# Sequence edits at the interface of a minibinder with UPF0102 protein CMO40_08860

The starting design is a 93-residue minibinder that the prediction cannot place reliably on its target, the UPF0102 protein CMO40_08860. All structures and effects on binding described here are computed, not measured.

Target sequence: MNDPARKKMVFRTLQLRFSPSLNRPCRTAGKNHLAIGALGEKIARVHLRAAGRRILSCNFRAPRGGEVDIVARDGKTLTFVEVKTRTSREFGRPLDAVNNRKKQLMQRGAQEWLRLLGTRDLPWRFDVAEVILLEGEKPSIHIVEDVVC

Starting design: GVEIIANPNYLKNPEFRRVGETIKEQSLRLFNLASDPDIKDIVLNLKYEDGTGLFSVVITVILKDGSERTATIKSKDAEEFIRKTRDAVFDLL

Structure prediction before any mutation:
Amino acid sequence: MNDPARKKMVFRTLQLRFSPSLNRPCRTAGKNHLAIGALGEKIARVHLRAAGRRILSCNFRAPRGGEVDIVARDGKTLTFVEVKTRTSREFGRPLDAVNNRKKQLMQRGAQEWLRLLGTRDLPWRFDVAEVILLEGEKPSIHIVEDVVC
Amino acid sequence: GVEIIANPNYLKNPEFRRVGETIKEQSLRLFNLASDPDIKDIVLNLKYEDGTGLFSVVITVILKDGSERTATIKSKDAEEFIRKTRDAVFDLL
Repeated sequence: MNDPARKKMVFRTLQLRFSPSLNRPCRTAGKNHLAIGALGEKIARVHLRAAGRRILSCNFRAPRGGEVDIVARDGKTLTFVEVKTRTSREFGRPLDAVNNRKKQLMQRGAQEWLRLLGTRDLPWRFDVAEVILLEGEKPSIHIVEDVVC
Repeated sequence: GVEIIANPNYLKNPEFRRVGETIKEQSLRLFNLASDPDIKDIVLNLKYEDGTGLFSVVITVILKDGSERTATIKSKDAEEFIRKTRDAVFDLL
């Protein structure tokens, strides 16, 4: 019985937490993909800190391959967070859109981070931070905890 | 970075030096993995008491805003001391 949706799929819509400087209507028109992604990652970091997590690593790229956007502690648990930044609501469910290649990169990145740490006996999980940046609207963010990769 | 502060026994006791260099190396690995710009330094204030054989360390994680997180580990067993110190540094990050 290995149905991830039954054991580990936890969808939580957290109340948005932004610093006042980031809680303003977005200006995304004409910006390139990299600038939008960087803003989304910044919003995610600020929100995770405001929710009580401690950021350990940002944009981790393992020497043997693998990537993690944010590594943060949530109490005693390590969280490996993928940040998904969107500029429209028309894309399907964001959590279902993490393709298999991206999932493999996240798994490898988390395994490499733990290997470099020197222990694997820590509770850890994958999360997705969905950041929605619509022109003229304040940013919104959803954290989905305990995503099966 | 990671800094060791040790009492003078450090210069005289090879086992004490070996233990200190081990916890410095493991703390540096943790510091480098936790590349969050909010963490400024880890300071390991290490002592060894010749009369009792007791290792002790006060671990201070210093943040860029000036705040600090601390823990204290004591043990007469070098390998236990090394392991507990690693776990405590990790818990403070």

Every edit is in the binder. Each variant is compared with the parent sequence, meaning the best design up to that point.

## Arg69His + Leu93Phe

The predicted affinity of the Arg69His + Leu93Phe variant for the target is essentially maintained. His69, in the binder's fourth strand, makes no consistent contact. The C-terminal Phe93 rests against target Leu56 and hydrogen-bonds through its backbone to target Arg54. The starting design offers no reliable contacts for comparison, and it remains the parent sequence.

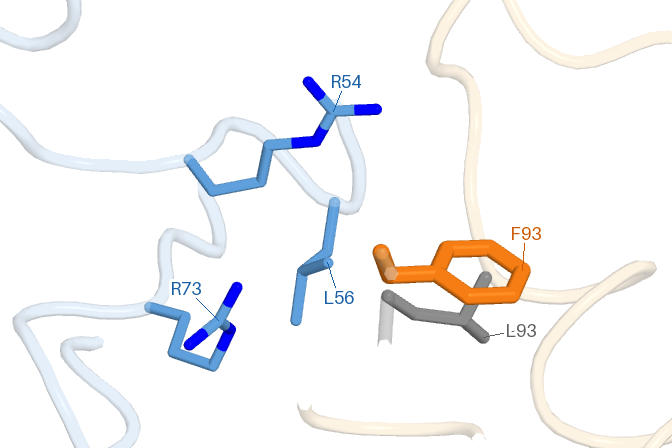
Leu93Phe with target Arg54, Leu56 and Arg73, showing the old side chain in gray, the new one in orange and target residues in blue. Throughout, dashed lines are the polar contacts of just the one model drawn; the discussion ignores those that don't recur across predictions.

## Ala34Met + Ile39Tyr

With Ala34Met + Ile39Tyr, the binder is predicted to bind the target more tightly. Both positions lie in a loop. Where the parent sequence has no defined placement, Met34 now lies against target Leu56 and Trp113, while Tyr39 finds no lasting partner. A long, flexible methionine plausibly reaches nonpolar surface that alanine cannot, although neither edit is tested alone. Both are carried forward.

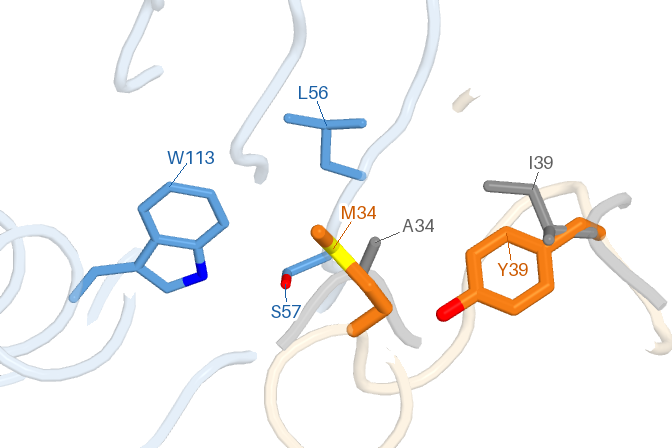
Ala34Met + Ile39Tyr with target Leu56, Ser57 and Trp113.

## Ser35Gln + Arg69Lys

The computed verdict on Ser35Gln + Arg69Lys is reduced binding. In the parent sequence, loop residue Ser35 hydrogen-bonds to the backbone of target Cys58, and binder Arg69 lies against the similarly charged target Arg54. The variant can no longer be positioned with confidence. Glutamine may be too long for a site so close to the target backbone, but its effect cannot be separated from that of Lys69. Neither edit is kept.

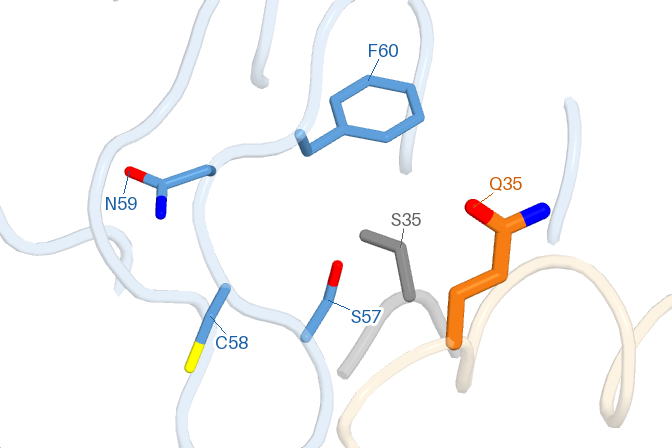
Ser35Gln with target Ser57, Cys58, Asn59 and Phe60.

## Asp41Glu

For the Asp41Glu variant, modelled binding is roughly at parity with the parent sequence. The edit lengthens an acidic loop side chain by one methylene group. Neither residue engages the target consistently, which probably explains the lack of effect. Asp41 stays.

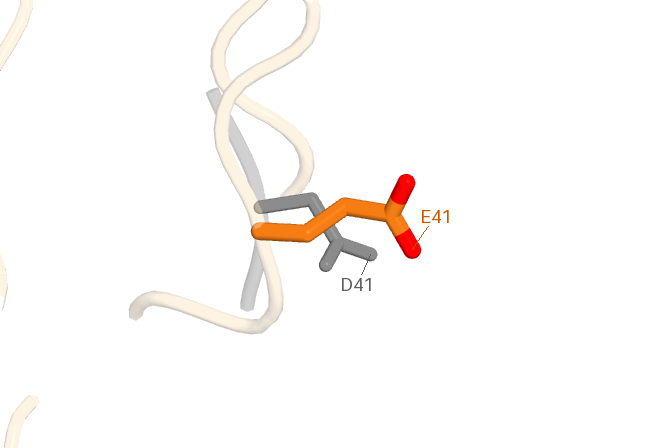
Asp41Glu, with no target residue near enough to draw.

## Gly1Met

Following Gly1Met, the binder–target complex shows essentially unchanged predicted binding. This position begins the binder's first strand and has no regular contact with the target as either glycine or methionine, so the added side chain apparently has nothing to act on. The parent sequence is retained.

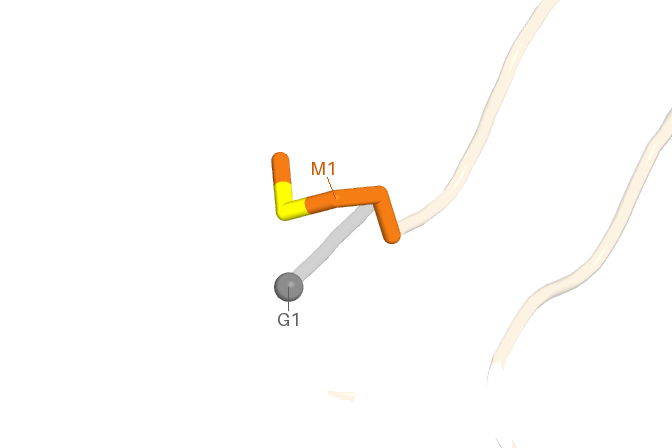
Gly1Met, with no target residue within drawing range.

## Arg86Lys

The Arg86Lys variant's computed affinity for the target stays about level. From the binder's third helix, both arginine and lysine hydrogen-bond to the backbone of target Leu117, suggesting that either basic donor serves. Elsewhere, binder Ser35 gains a backbone-to-backbone hydrogen bond with target Leu56, while binder Asp36 loses its contact with target Cys58. The edit is not adopted.

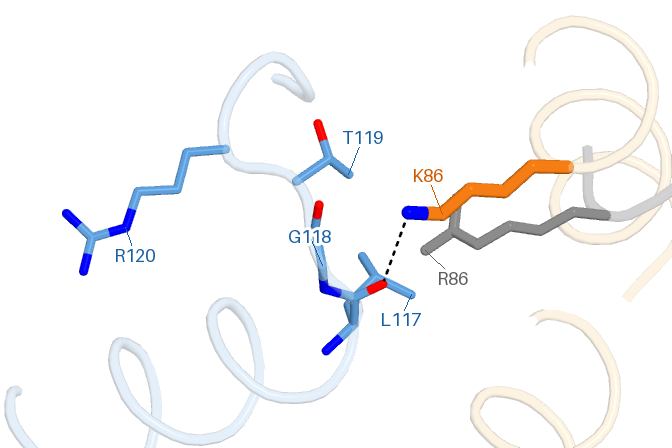
Arg86Lys with target Leu117, Gly118, Thr119 and Arg120.

## Asp36Asn + Leu92Tyr

With Asp36Asn + Leu92Tyr, the binder is expected to hold the target less tightly. Beforehand, loop residue Asp36 sits against target Cys58, and Leu92 in the binder's third helix only grazes target Arg54. Afterward, no dependable arrangement of the complex emerges. Removing a negative charge near a basic surface could be responsible, as could the bulkier ring at the helix end. Both edits are discarded.

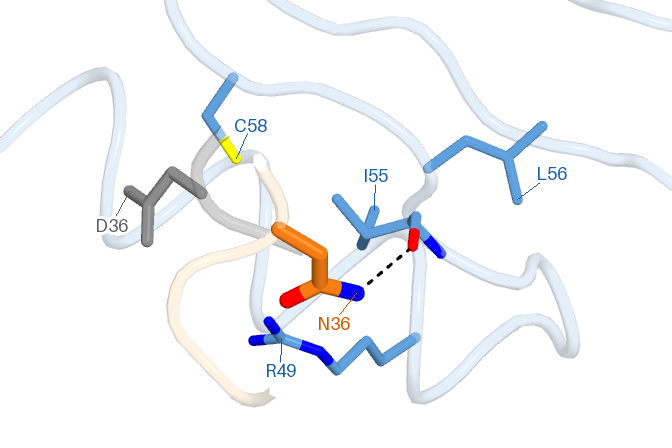
Asp36Asn with target Arg49, Ile55, Leu56 and Cys58.

## Ile42Pro

The predicted verdict on Ile42Pro is improved binding. Neither isoleucine nor proline at this loop position keeps contact with the target, and the new interactions arise elsewhere. Binder Arg29 meets target Leu117, binder Ser35 pairs its backbone with that of target Leu56, and binder Asp36 forms a salt bridge with target Arg49. Proline restricts backbone rotation, so it may favor a shape of the preceding loop that fits the target. Pro42 joins the parent sequence.

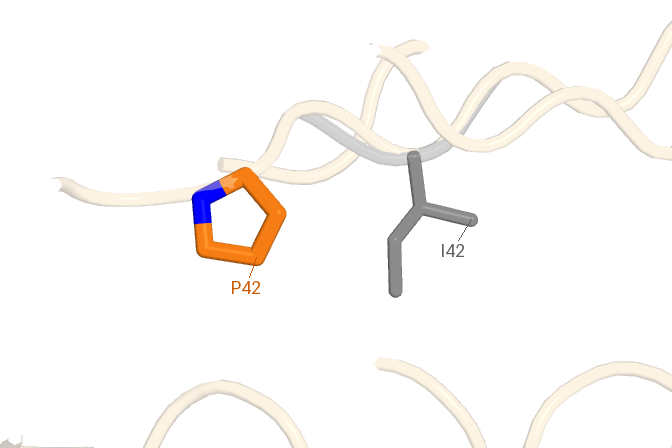
Ile42Pro, with the earlier binder superimposed on the new pose and no target residue close enough to show.

## Leu93Tyr

Modelled binding of the Leu93Tyr variant shows a loss relative to the parent sequence. The terminal residue keeps its backbone hydrogen bond to target Arg54, and the phenol ring adds no contact. Binder Arg29 separates from target Leu117, and the salt bridge between binder Arg86 and target Asp121 disappears. These changes do not clearly explain the loss, and ring size alone is a doubtful cause, since the earlier variant containing Phe93 is neutral. Leu93 stays.

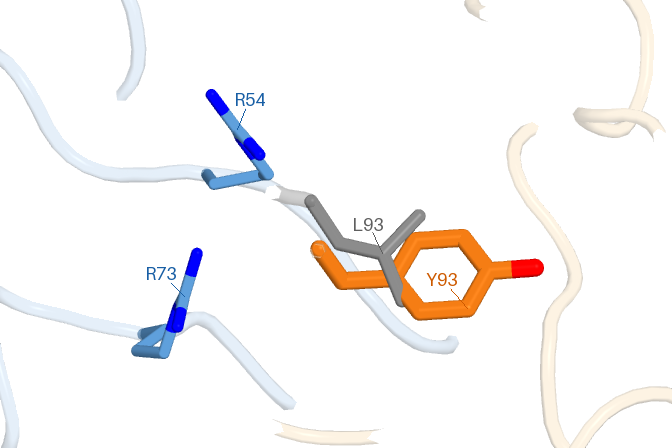
Leu93Tyr with target Arg54 and Arg73.

## Asp38Gln + Phe90Trp

Following Asp38Gln + Phe90Trp, the complex shows impaired binding in the prediction. Loop residue Asp38 forms salt bridges with target Arg45 and Arg49, whereas neutral Gln38 holds no contact. In the binder's third helix, Trp90 keeps the same target partners as Phe90: Leu56, Arg73, Leu78 and Leu122.

The binder also shifts. Its Ser35 loses backbone pairing with target Cys58, and its Pro37 leaves target Arg45 and Cys58. Lost charge pairing is a plausible cause, but the larger indole ring could also displace the binder. Neither edit is kept.

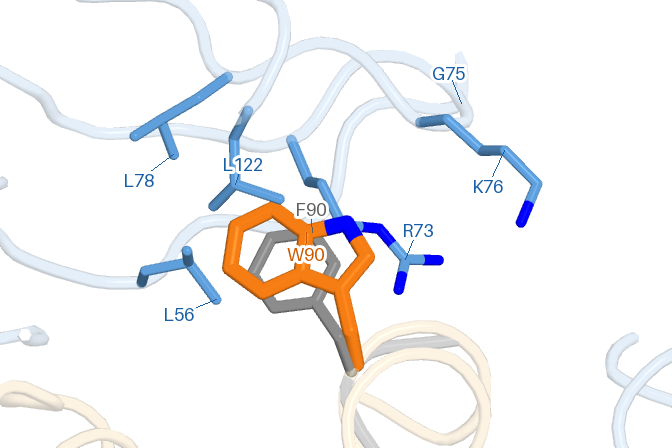
Phe90Trp with target Leu56, Arg73, Leu78 and Leu122 among the residues shown, and the earlier binder overlaid on the new pose.

## Leu92Phe

The Leu92Phe variant's predicted affinity for the target decreases. Leu92 makes only glancing contact with target Arg54, while Phe92 hydrogen-bonds to it through the binder backbone. The binder moves, however, and its Arg86 loses the salt bridge to target Asp121. Together with the earlier variant containing Tyr92, this suggests that an aromatic ring is poorly accommodated at this helix end. Leu92 is retained.

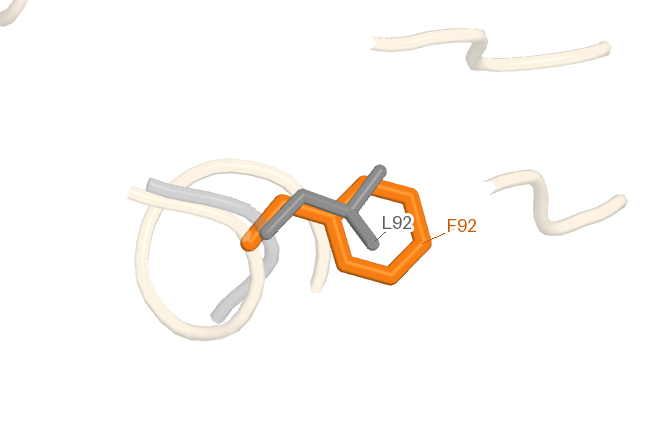
Leu92Phe, with no target residue near enough to appear.

## Leu33Thr

With Leu33Thr, the binder is predicted to bind far less tightly. Leu33, in the binder's second helix, nestles against target Trp113, Leu116 and Leu117, and its backbone hydrogen-bonds to target Ser57. With threonine, the binder has no well-defined position on the target. This short, polar, β-branched residue probably cannot cover the hydrophobic patch, and it is also less favorable in a helix. The edit is rejected.

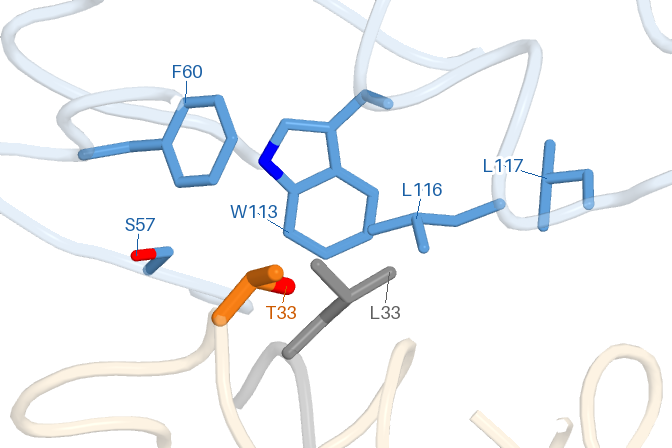
Leu33Thr with target Ser57, Phe60, Trp113, Leu116 and Leu117.

## Leu33Tyr

The computed verdict on Leu33Tyr is stronger binding. Tyr33 preserves leucine's backbone hydrogen bond to target Ser57 and its contacts with target Trp113 and Leu116. It gives up target Leu117 but reaches target Phe60, Pro63 and Glu112, hydrogen-bonding to the last. The ring seems to suit a broad hydrophobic site with a carboxylate at its edge.

Nearby, binder Arg29 moves from target Leu117 to Leu116, binder Leu30 meets target Trp113, and binder Arg86 settles against target Leu117. The salt bridge from Arg86 to target Asp121 is lost here too, so it appears dispensable. Tyr33 is carried forward.

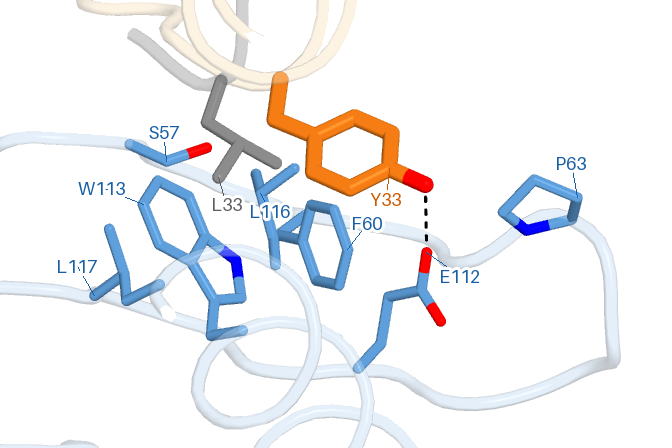
Leu33Tyr with target Ser57, Phe60, Pro63, Glu112, Trp113, Leu116 and Leu117.

## Val2Ile + Lys24Tyr

For Val2Ile + Lys24Tyr, the result is a large loss of predicted binding relative to the parent sequence. Val2 in the binder's first strand and Lys24 in its second helix have no persistent target contacts. In the variant, the binder is repositioned, with Ile2 touching target Phe11 and Tyr24 touching target Met9 and Phe11. The added nonpolar surface may draw the binder toward the target's N-terminal segment at the expense of its previous fit. The two edits are not tested separately, and both are dropped.

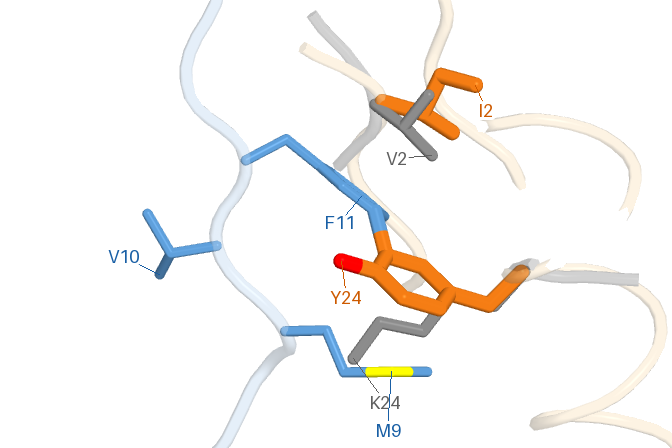
Val2Ile + Lys24Tyr with target Met9, Val10 and Phe11, and the earlier binder superimposed on the new pose.

## Gly1Met + Lys64Phe

Following Gly1Met + Lys64Phe, the modelled complex shows improved binding. Loop residue Lys64 hydrogen-bonds to the backbone of target Ile55 but places its positive charge near target Arg49. Phe64 instead rests on target Leu56, which binder Phe90 also gains as a contact. Met1 again has no steady partner and is neutral alone in an earlier parent sequence. The gain therefore probably comes from Phe64, which exchanges charge repulsion for nonpolar contact. Both edits are carried forward.

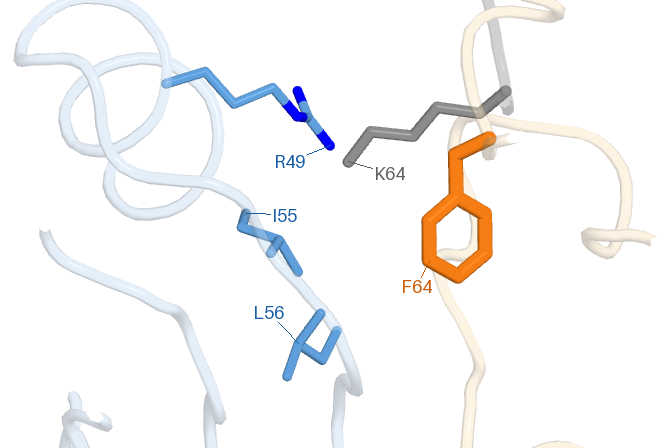
Lys64Phe with target Arg49, Ile55 and Leu56.

## Met34Glu + Phe90Tyr

The computed affinity of the Met34Glu + Phe90Tyr variant falls. In the parent sequence, Met34 now only brushes target Leu56, Ser57 and Trp113, while Phe90 sits among target Leu56, Arg73, Leu117 and Leu122. The variant docks differently: Glu34 forms salt bridges with target Arg45 and Arg49, and Tyr90 contacts target Lys76 and Leu122, hydrogen-bonding to the Lys76 backbone. Both edits put polar groups where the binder previously faces largely nonpolar surface, so either could disfavor that arrangement. Neither is adopted.

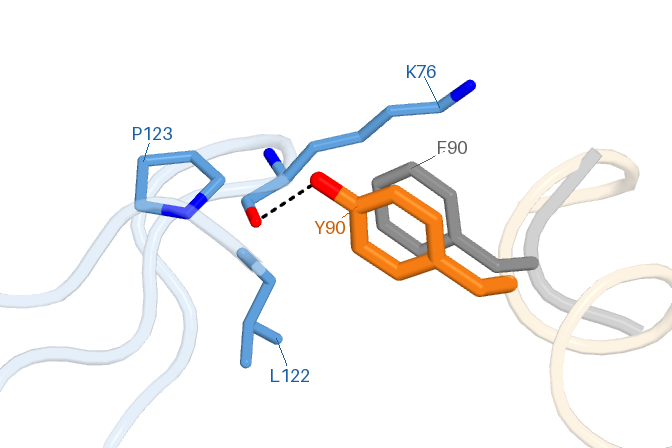
Phe90Tyr with target Lys76, Leu122 and Pro123, and the earlier binder overlaid on the new pose.

## Arg69Val

With Arg69Val, the binder is expected to bind about as tightly as before. Arg69 lies near target Arg54, whereas valine makes no sustained contact. Removing this like-charge pairing brings no clear benefit, perhaps because the two flexible side chains are screened by solvent. Arg69 stays.

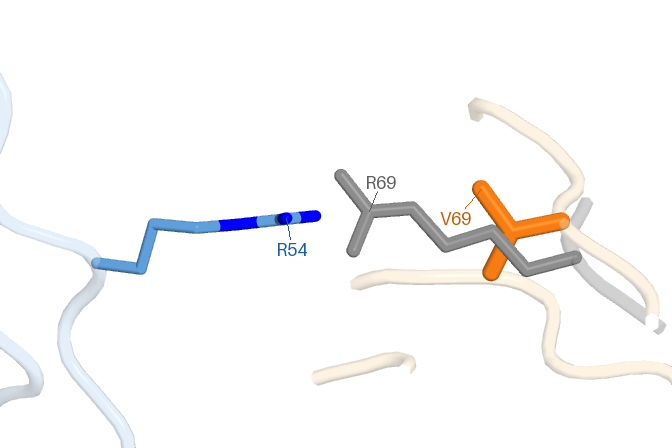
Arg69Val with target Arg54.

## The resulting design

The best design overall carries Gly1Met + Leu33Tyr + Ala34Met + Ile39Tyr + Ile42Pro + Lys64Phe. Its predicted binding is far better than that of the starting design, and its interface is modelled with confidence.

Final sequence: MVEIIANPNYLKNPEFRRVGETIKEQSLRLFNYMSDPDYKDPVLNLKYEDGTGLFSVVITVILFDGSERTATIKSKDAEEFIRKTRDAVFDLL

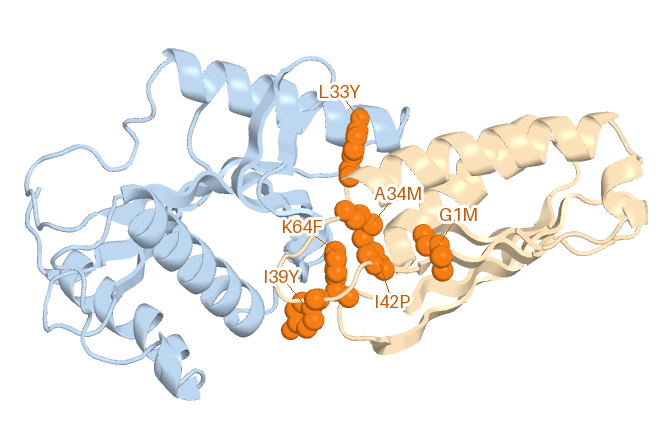
The whole final complex, with the target in pale blue, the binder in pale orange and side chains that differ from the start as orange spheres.

## What the target wants from a binder

The predictions favor hydrophobic coverage of two neighboring areas. Around target Trp113 and Leu116, binder position 33 needs a large, mostly nonpolar side chain, supported by binder Arg29 and Leu30. Tyrosine is the best of those tried and also hydrogen-bonds to target Glu112. Around target Leu56, the favored binder residues are Phe64, Phe90 and Leu93, with Met34 at the margin.

The favored polar contacts combine backbone pairing with charge complementarity. Binder Ser35 pairs with the backbone of target Leu56 and Cys58, while acidic binder Asp36 and Asp38 face the basic helix bearing target Lys42, Arg45 and Arg49. Binder Pro37 and Tyr39 rest on that helix, and binder Pro42 appears to help indirectly. In the binder's third helix, Arg86 donates a hydrogen bond to the backbone of target Leu117, as lysine also can, and Asp87 and Asp91 engage target Arg120.

The predictions disfavor threonine at binder position 33, aromatic rings at 92 and tyrosine at 93. With less certainty, because the edits come in pairs, they also argue against neutralizing binder Asp36 or Asp38, enlarging its Ser35 or Phe90, adding polar groups at 34 or 90, and adding nonpolar surface away from the interface at 2 and 24.